# Mutating a nanobody against a truncated hemoglobin

The target is the group 1 truncated hemoglobin from Blepharisma stoltei: MATNFERVGGHNAVVALIDGLYSKILANPITAAAFAGKDVNHVKAMQVEYWSEWLGSGTPYTGRSMADGHRGLNLSKEQFDLVAGFLLATLRELNLDEAYVNAVMAHAGGLESEIINL

The starting nanobody, numbered sequentially along its chain: QVQLQESGGGLVQAGGSLRLSCTVSGRTSRNYVLGWFRQAAGKGREFVAAMIVGYGFKYHTDSVKGRFTISKDSAKNTMYLQMNSLKPEDTAVYYCAHLKEFTDNITLSDVLNWGQGTQVTVSS

Structure prediction before any mutation:
């Protein structure tokens, strides 16, 4: 059976998702502020690994836990919710089946407690 | 296309509270965006708040943050705007809207369709 990773278009599709997402994040002053002083290219690479593993790529995510990676960022609920909106917009630009859009959005929503409540 | 109908408007004194309702019917995707706009007399419609339905992702314009809360009842097809600490400058016709995007920079070009509006009047 093909993995979800393969079905969404593999590595290239995840890269396109993360590139599109971070383009929107960095263009918006509210969300861009969360990444001031950060190595955004490194962050994007870690996001590609994370979402690829979650989709079933078979390649392990090698970065820090979501909580550890976000410790000390002081992300606001407002910033988190805007990023979720950019994620939805990017997913729709990729024309994925609604089932995958729903799964990604639900998983992202479930990460809130690991990201904001530190 | 969704159909939208607002209710719950009325007259309230400054400092008071009011909850607007927007009944949603018709066919929607799972991940649709709803919002509230308002129009004061003699002015254009301005964005108030939006949400992505089903996940609790919300954005409120700066002038209402901390006072207004957008929400949706999962058991009913009803979106709400809870308005606390009301000010005379909140006086307007309030419209619910189906939106194509969820951002902090929502404009009229993002609106797919509107409700009919409900009047909120805040007396000093």
């Amino acid at each position: 059976m093909a993995t979800n990773f393969e079905r969404v278009g593999g590595h290239n599709a995840v890269v396109a998702l993360i590139d599109g997402l971070y383009s929107k994040i960095l263009a918006n002053p509210i969300t861009a502020a969360a990444f001031a002083g950060k190595d955004v290219n490194h962050v994007k690479a870690m996001q590609v690994e994370y979402w690829s593993e979650w989709l079933g790529s078979g390649t392990p995510y090698t970065g820090r836990s979501m909580a550890d990676g976000h410790r000390g960022l002081n992300l606001s609920k407002e910033q988190f919710d805007l990023v979720a909106g950019f994620l939805l917009a990017t997913l729709r630009e990729l024309n994925l089946d609604e089932a995958y859009v729903n799964a990604v959005m639900a998983h992202a929503g479930g990460l809130e407690s690991e990201i904001i409540n530190l | 296309q969704v159909q939208l109908q607002e209710s719950g408007g009325g007259l309230v004194q400054a400092g008071g509270s009011l909850r607007l309702s927007c009944t949603v019917s018709g066919r929607t995707s799972r991940n649709y965006v709803l919002g509230w706009f308002r129009q004061a007399a003699g002015k254009g419609r301005e964005f108030v708040a939006a949400m992505i339905v089903g996940y609790g992702f919300k954005y409120h314009t700066d002038s209402v943050k901390g006072r207004f809360t957008i929400s949706k009842d999962s058991a009913k097809n009803t979106m709400y705007l809870q308005m606390n600490s009301l000010k005379p400058e909140d006086t307007a016709v309030y419209y619910c809207a189906h939106l194509k995007e969820f951002t902090d920079n929502i404009t009229l070009s993002d609106v797919l369709n509107w409700g009919q509006g409900t009047q909120v009047t805040v007396s000093s």

Every structure here is a computed model, and every binding outcome is a prediction from such models, not a measurement.

Trial 1. Y55F+G56N changes two neighbors in the binder's CDR2, where Tyr55 rests on the target's Met105 and Ala106 and the Gly56 backbone hydrogen-bonds to target Lys77. Predicted affinity falls sharply, and the starting design remains the running best. The variant has no reliable pose. Losing glycine's flexibility may strain the loop, but neither mutation can be blamed alone.

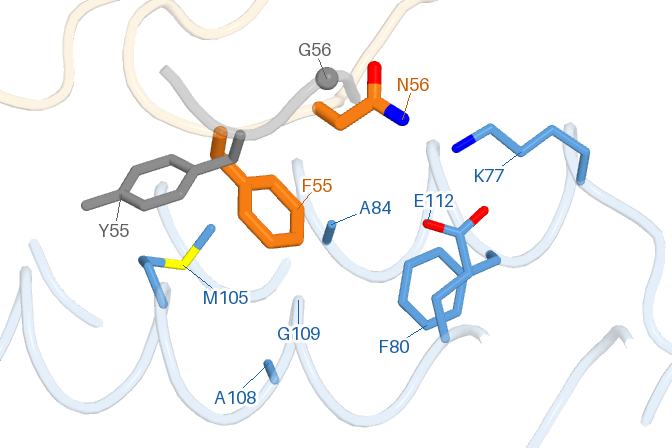
Y55F+G56N near target Lys77 and Met105, with old side chains in gray, new ones in orange and target residues in blue. These views use one predicted model apiece and draw its polar contacts as dashes; a bond that most other predictions lack is treated as absent in the text.

Trial 2. Y59H replaces a CDR2 tyrosine that lies against the target's Glu78 and Leu82. The variant comes out far behind in the prediction, with no dependable placement on the target. Histidine's smaller, more polar ring probably covers the leucine less well.

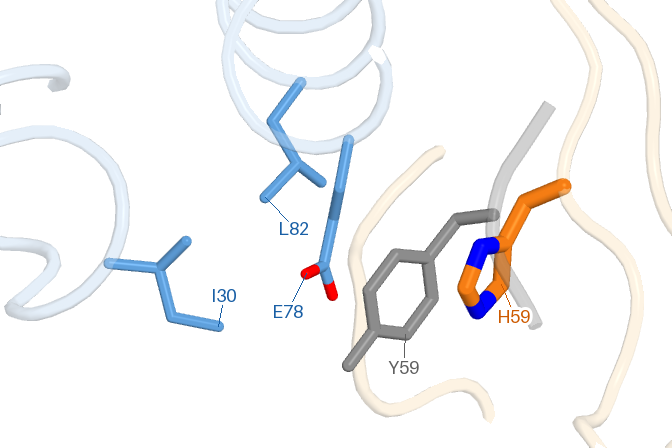
Y59H with target Ile30, Glu78 and Leu82.

Trial 3. D104E lengthens an acidic side chain in CDR3. The binder's Asp104 hydrogen-bonds to target Asn28 and touches Ile30 and Leu82. The mutation is expected to reduce affinity and is dropped. Glutamate only grazes the target's Asn28 and Phe86, suggesting that one extra carbon pushes the carboxylate out of position.

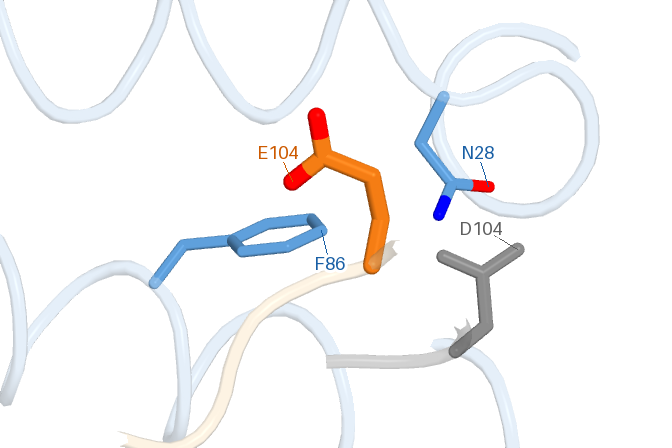
D104E with target Asn28 and Phe86, the old binder overlaid on the new pose.

Trial 4. F102R puts a positive charge in CDR3, where the binder's Phe102 covers the target's Asp81, Leu82 and Gly85. It underperforms badly in silico, and no convincing complex emerges. Arginine could in principle pair with Asp81, but a flat, nonpolar ring seems to suit this stretch of helix better.

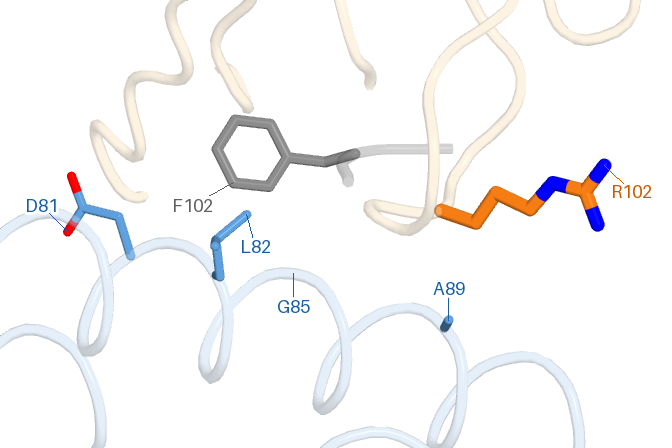
F102R overlaid on the earlier pose, with target Asp81, Leu82 and Gly85.

Trial 5. K58T shortens a CDR2 residue whose backbone hydrogen-bonds to the target's Asp81. Predicted affinity rises, and this variant becomes the running best. Threonine makes the same backbone bond, so the contacts do not explain the gain. Its branched side chain may help steady the strand.

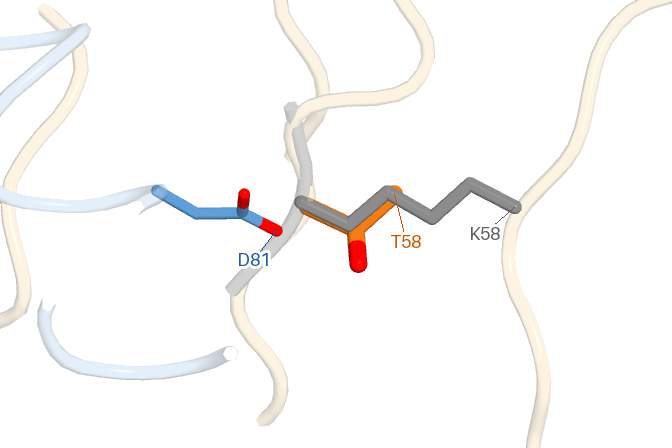
K58T beside target Asp81.

Trial 6. N31R+F57N alters two loops. In CDR1, the binder's Asn31 touches target Leu88 and Met105, hydrogen-bonds to Asn102, and bonds to Arg92 through its backbone. In CDR2, Phe57 spreads over the target's Phe80, Asp81, Ala84, Met105 and Gly109. The pair is expected to reduce affinity greatly and is discarded. With no trustworthy pose, the cause is open, though a new arginine so near target Arg92 could be repelled.

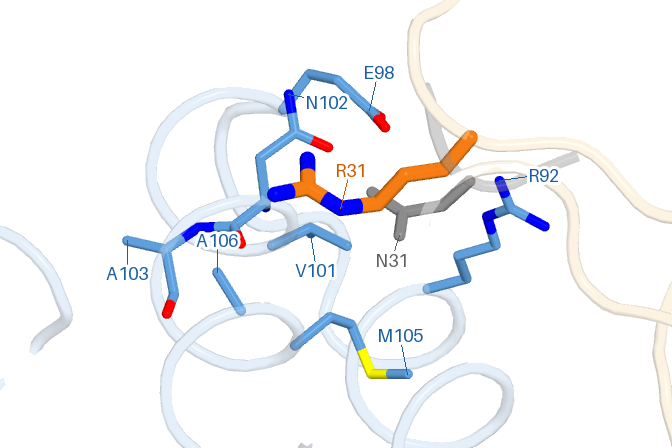
N31R overlaid on the earlier pose, with target Arg92, Asn102 and Met105.

Trial 7. Y55W enlarges the ring at binder position 55. In the running best, Tyr55 sits on the target's Met105 and Ala106 and hydrogen-bonds to the backbone of its Asn102. The prediction puts the variant far behind and cannot place it with confidence. Tryptophan may simply be too bulky here.

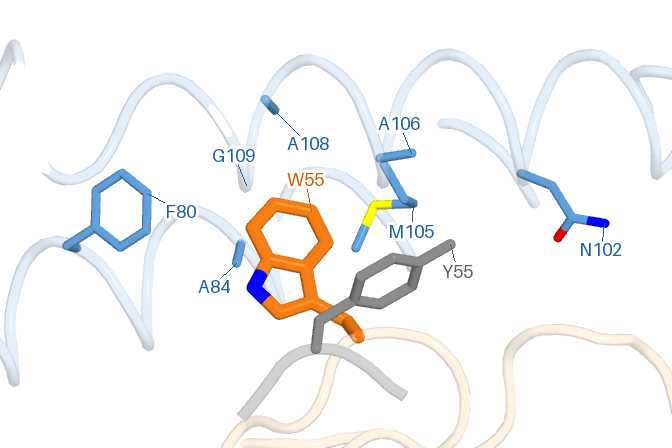
Y55W with target Phe80, Asn102, Met105 and Ala106.

Trial 8. F57L swaps in an aliphatic side chain for the binder ring that contacts target Phe80, Asp81, Ala84, Met105 and Gly109. Predicted affinity falls steeply, and the pose becomes uncertain. Being hydrophobic is apparently not enough at this position, and leucine's branched shape may fit it poorly.

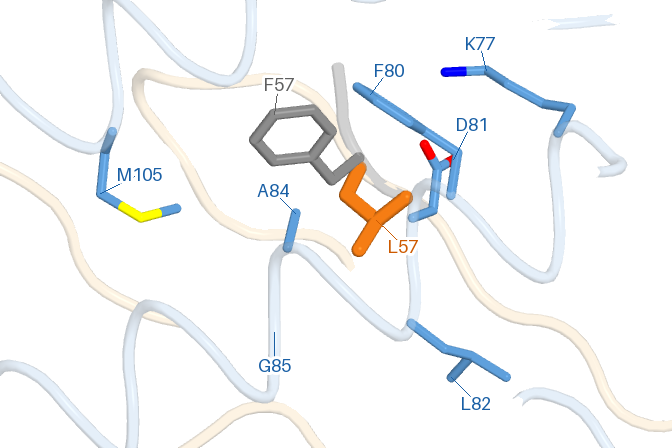
F57L overlaid on the earlier pose, with target Phe80, Asp81, Ala84 and Met105.

Trial 9. F57S replaces that same ring, with its broad footprint on the target, by a small polar side chain. The variant outperforms the running best in silico and takes its place. Ser57 touches target Asp81 and hydrogen-bonds to it, while the rest of CDR2 resettles. The binder's Ile52 moves from target Leu88 to Ala84, Tyr55 trades Ala106 for Ala84 and Ala108, and Thr58 loses its backbone bond to Asp81. Serine probably helps both by bonding and by making room for its neighbors, neither of which leucine would do as well.

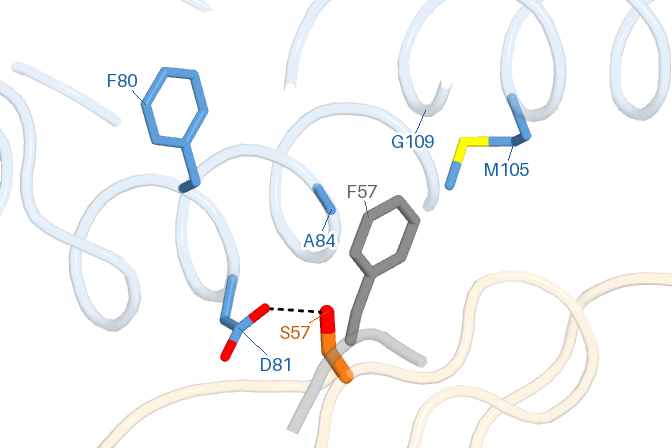
F57S with target Phe80, Asp81, Ala84 and Met105.

Trial 10. Y55F+E101I removes polar groups from two loops. The binder's Tyr55 now contacts target Ala84, Met105, Ala108 and Gly109 and hydrogen-bonds to Glu112. Glu101, in CDR3, forms a salt bridge with target Lys24 and touches Ala89. The pair is expected to enhance affinity and is carried forward as the running best. Phe55 nestles against the target's Phe80, Ala84, Met105 and Gly109, and Ile101 against Phe86 and Ala89. Nonpolar packing seems to outweigh the lost polar links, which also include a bond from the binder's Arg30 backbone to target Glu98. The credit cannot be divided, but Phe55 is evidently acceptable in this setting, despite trial 1.

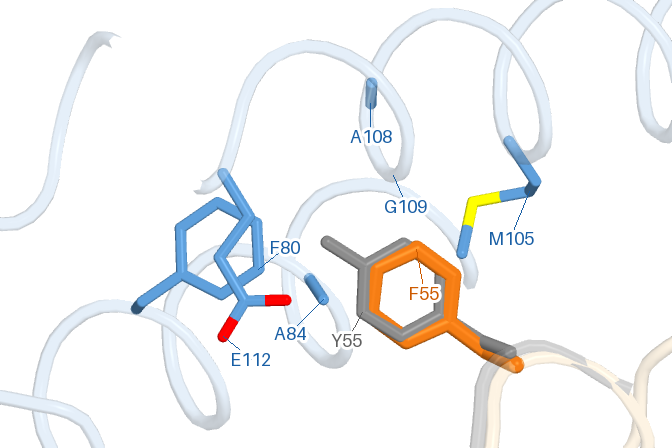
Y55F with target Phe80, Ala84, Met105 and Glu112.

Trial 11. K100N+F102Y changes two CDR3 residues: Lys100, which only brushes the target's Ala89, and Phe102, which lies over Asp81 and Gly85. The variant comes out behind in the prediction and is set aside. Asn100 stays just as marginal, and Tyr102 keeps the ring's contacts while adding target Leu82, so the contacts offer no clear reason for the loss.

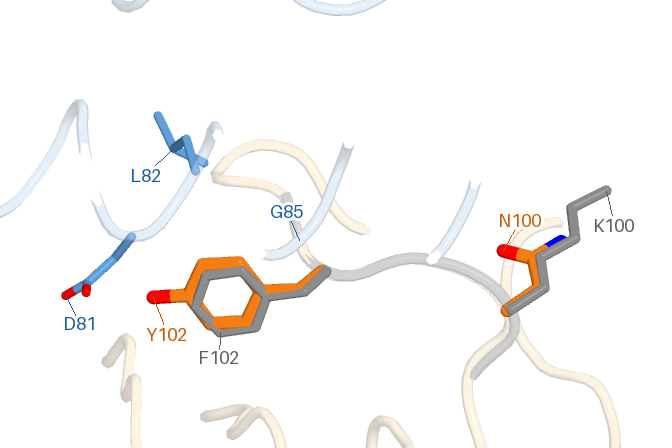
K100N+F102Y with target Asp81, Leu82 and Gly85.

Trial 12. S29K adds a charge in CDR1, where the binder's Ser29 hydrogen-bonds to target Glu98. Predicted affinity is essentially unchanged, so the running best stands. Lys29 lies against Glu98 and forms a salt bridge with it, but also approaches the target's positive Arg92. Attraction and repulsion may roughly cancel.

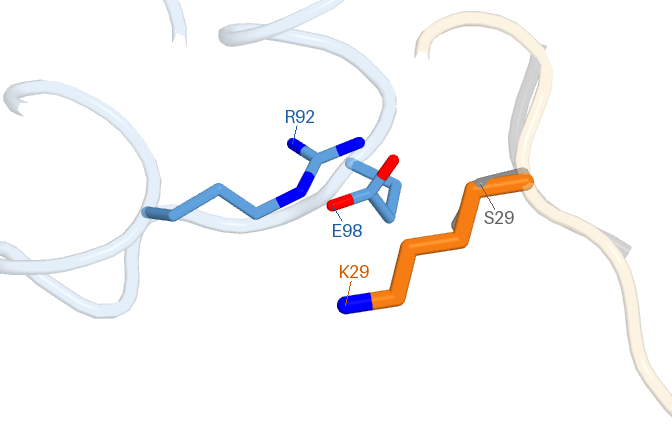
S29K with target Arg92 and Glu98.

Trial 13. I52Q+F102L replaces the binder's Ile52, which rests on target Ala84, and Phe102, which covers Asp81 and Gly85. The combination underperforms by a wide margin in silico, leaving no credible pose. A polar amide against alanine or the loss of the flat ring could each be responsible.

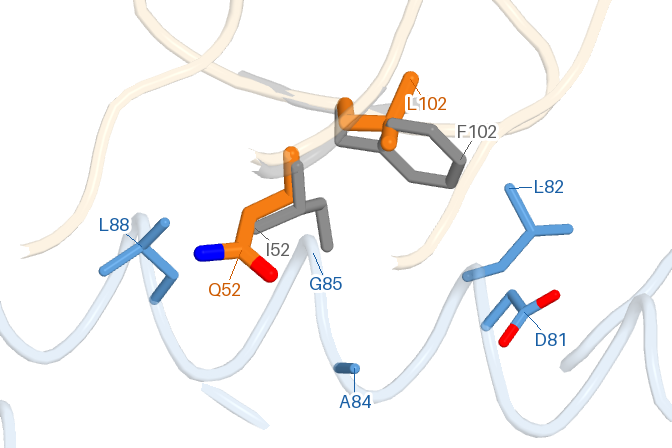
I52Q+F102L overlaid on the earlier pose, with target Asp81, Ala84 and Gly85.

Trial 14. N31Y+L108A pairs a CDR1 mutation with one in CDR3. The binder's Asn31 contacts target Leu88, Met105, Arg92 and Asn102, while Leu108 has no lasting contact with the target. The prediction comes out about level, and neither mutation is kept. Tyr31 retains the packing and the backbone bond to Arg92, but leans on Asn102 instead of hydrogen-bonding to it, plausibly an even trade. Ala108 also stays off the target.

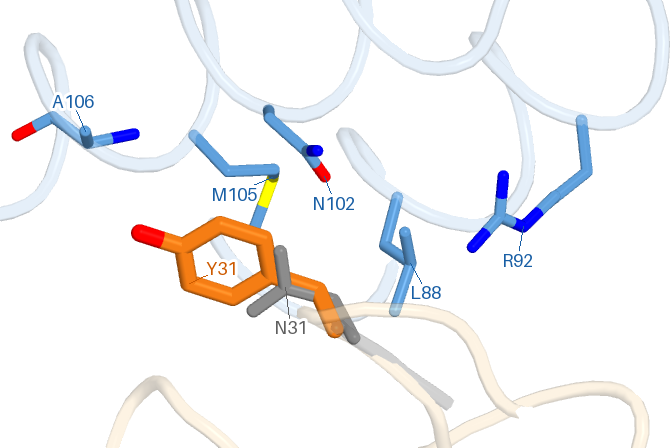
N31Y with target Leu88, Arg92, Asn102 and Met105.

Trial 15. R30D+N31Y repeats the tyrosine substitution at Asn31 and reverses the charge of the binder's Arg30, which lies against target Asn102. Predicted affinity holds roughly steady, and the running best stays. Asp30 hydrogen-bonds to Asn102, Tyr31 packs as in trial 14 and also reaches Ala106, and the binder's Ile101 picks up target Lys24. Added contacts evidently need not bring a predicted gain, perhaps because burying polar groups has its own cost.

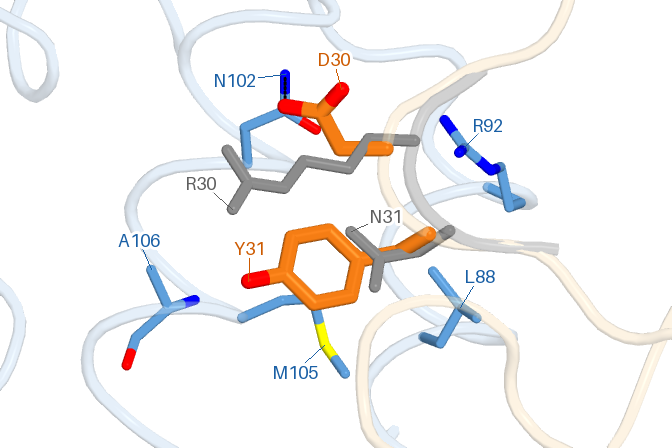
R30D+N31Y with target Leu88, Asn102, Met105 and Ala106.

Trial 16. S57D introduces a carboxylate where the binder's Ser57 touches and hydrogen-bonds to target Asp81. The mutation is expected to reduce affinity severely, and the complex cannot be modeled with confidence. Repulsion between two adjacent aspartates is the likely cause.

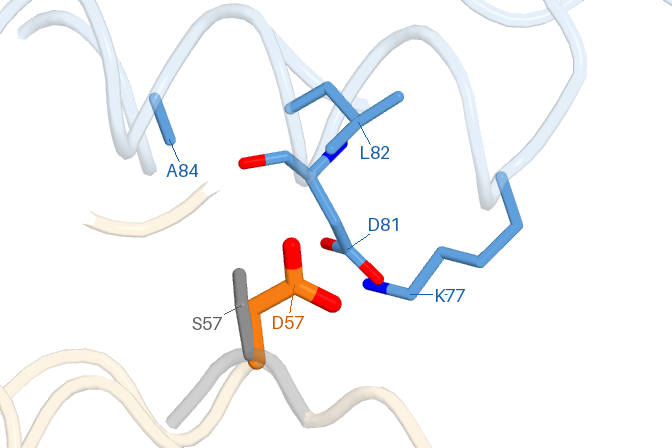
S57D overlaid on the earlier pose, with target Lys77, Asp81 and Ala84.

Trial 17. S57Y+T58R enlarges two CDR2 residues: Ser57, bonded to target Asp81, and Thr58, which now barely reaches it. The variant comes out far behind in the prediction. Tyr57 contacts the target's Phe80, Asp81, Ala84 and Met105 and bonds to the Gly109 backbone, while the Arg58 backbone bonds to Asp81. The binder's Ile52 shifts from Ala84 back to Leu88, and Phe55 reaches Ala106. In CDR1, Ser29 loses target Glu98 and Asn31 loses Met105. This resembles the arrangement before trial 9, so the ring may be crowding its neighbors, though Arg58 could share the blame.

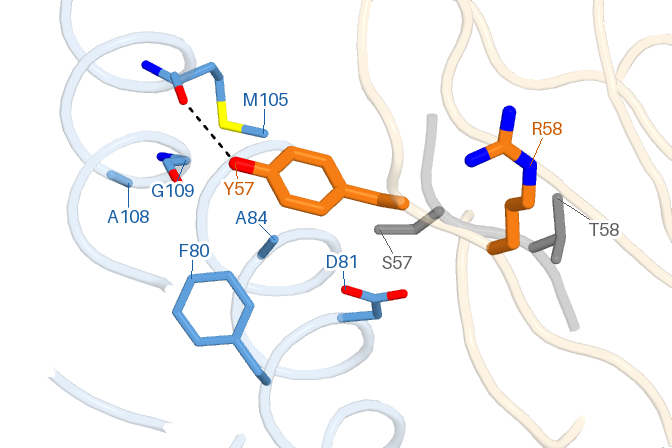
S57Y+T58R with target Phe80, Asp81, Met105 and Gly109.

The overall best is the design from trial 10, carrying Y55F+F57S+K58T+E101I. It comes out far ahead of the start in the prediction, with a confidently modeled interface.

Its sequence: QVQLQESGGGLVQAGGSLRLSCTVSGRTSRNYVLGWFRQAAGKGREFVAAMIVGFGSTYHTDSVKGRFTISKDSAKNTMYLQMNSLKPEDTAVYYCAHLKIFTDNITLSDVLNWGQGTQVTVSS

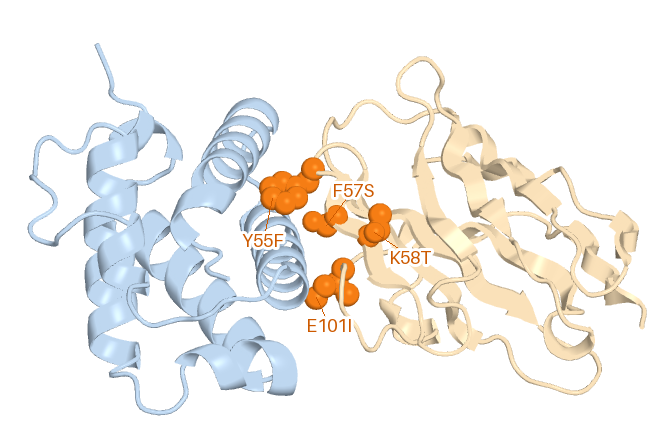
The final complex, with the target in pale blue, the binder in pale orange and side chains that differ from the start as orange spheres.

On this target, the predictions favor nonpolar packing on the helices, edged by short polar side chains. Binder Phe55 covers the target's Phe80, Ala84, Met105 and Gly109, with Ile52 beside it on Ala84. Ile101 meets Phe86 and Ala89, and Phe102 lies flat over Asp81 and Gly85. Position 57 does best with a small, neutral hydrogen-bond donor for target Asp81, and position 104 with a short aspartate for Asn28. Threonine is preferred to lysine at 58, and tyrosine to histidine at 59. CDR1 looks more forgiving around the target's Arg92, Glu98 and Asn102, accepting Lys29, Asp30 and Tyr31 without predicted gain.

The models argue against tryptophan at 55, leucine or aspartate at 57, arginine at 102 and glutamate at 104. Changes to Ile52 and Gly56, arginine at 31, and asparagine or tyrosine at 57 also deserve caution, though each was tested only alongside another mutation.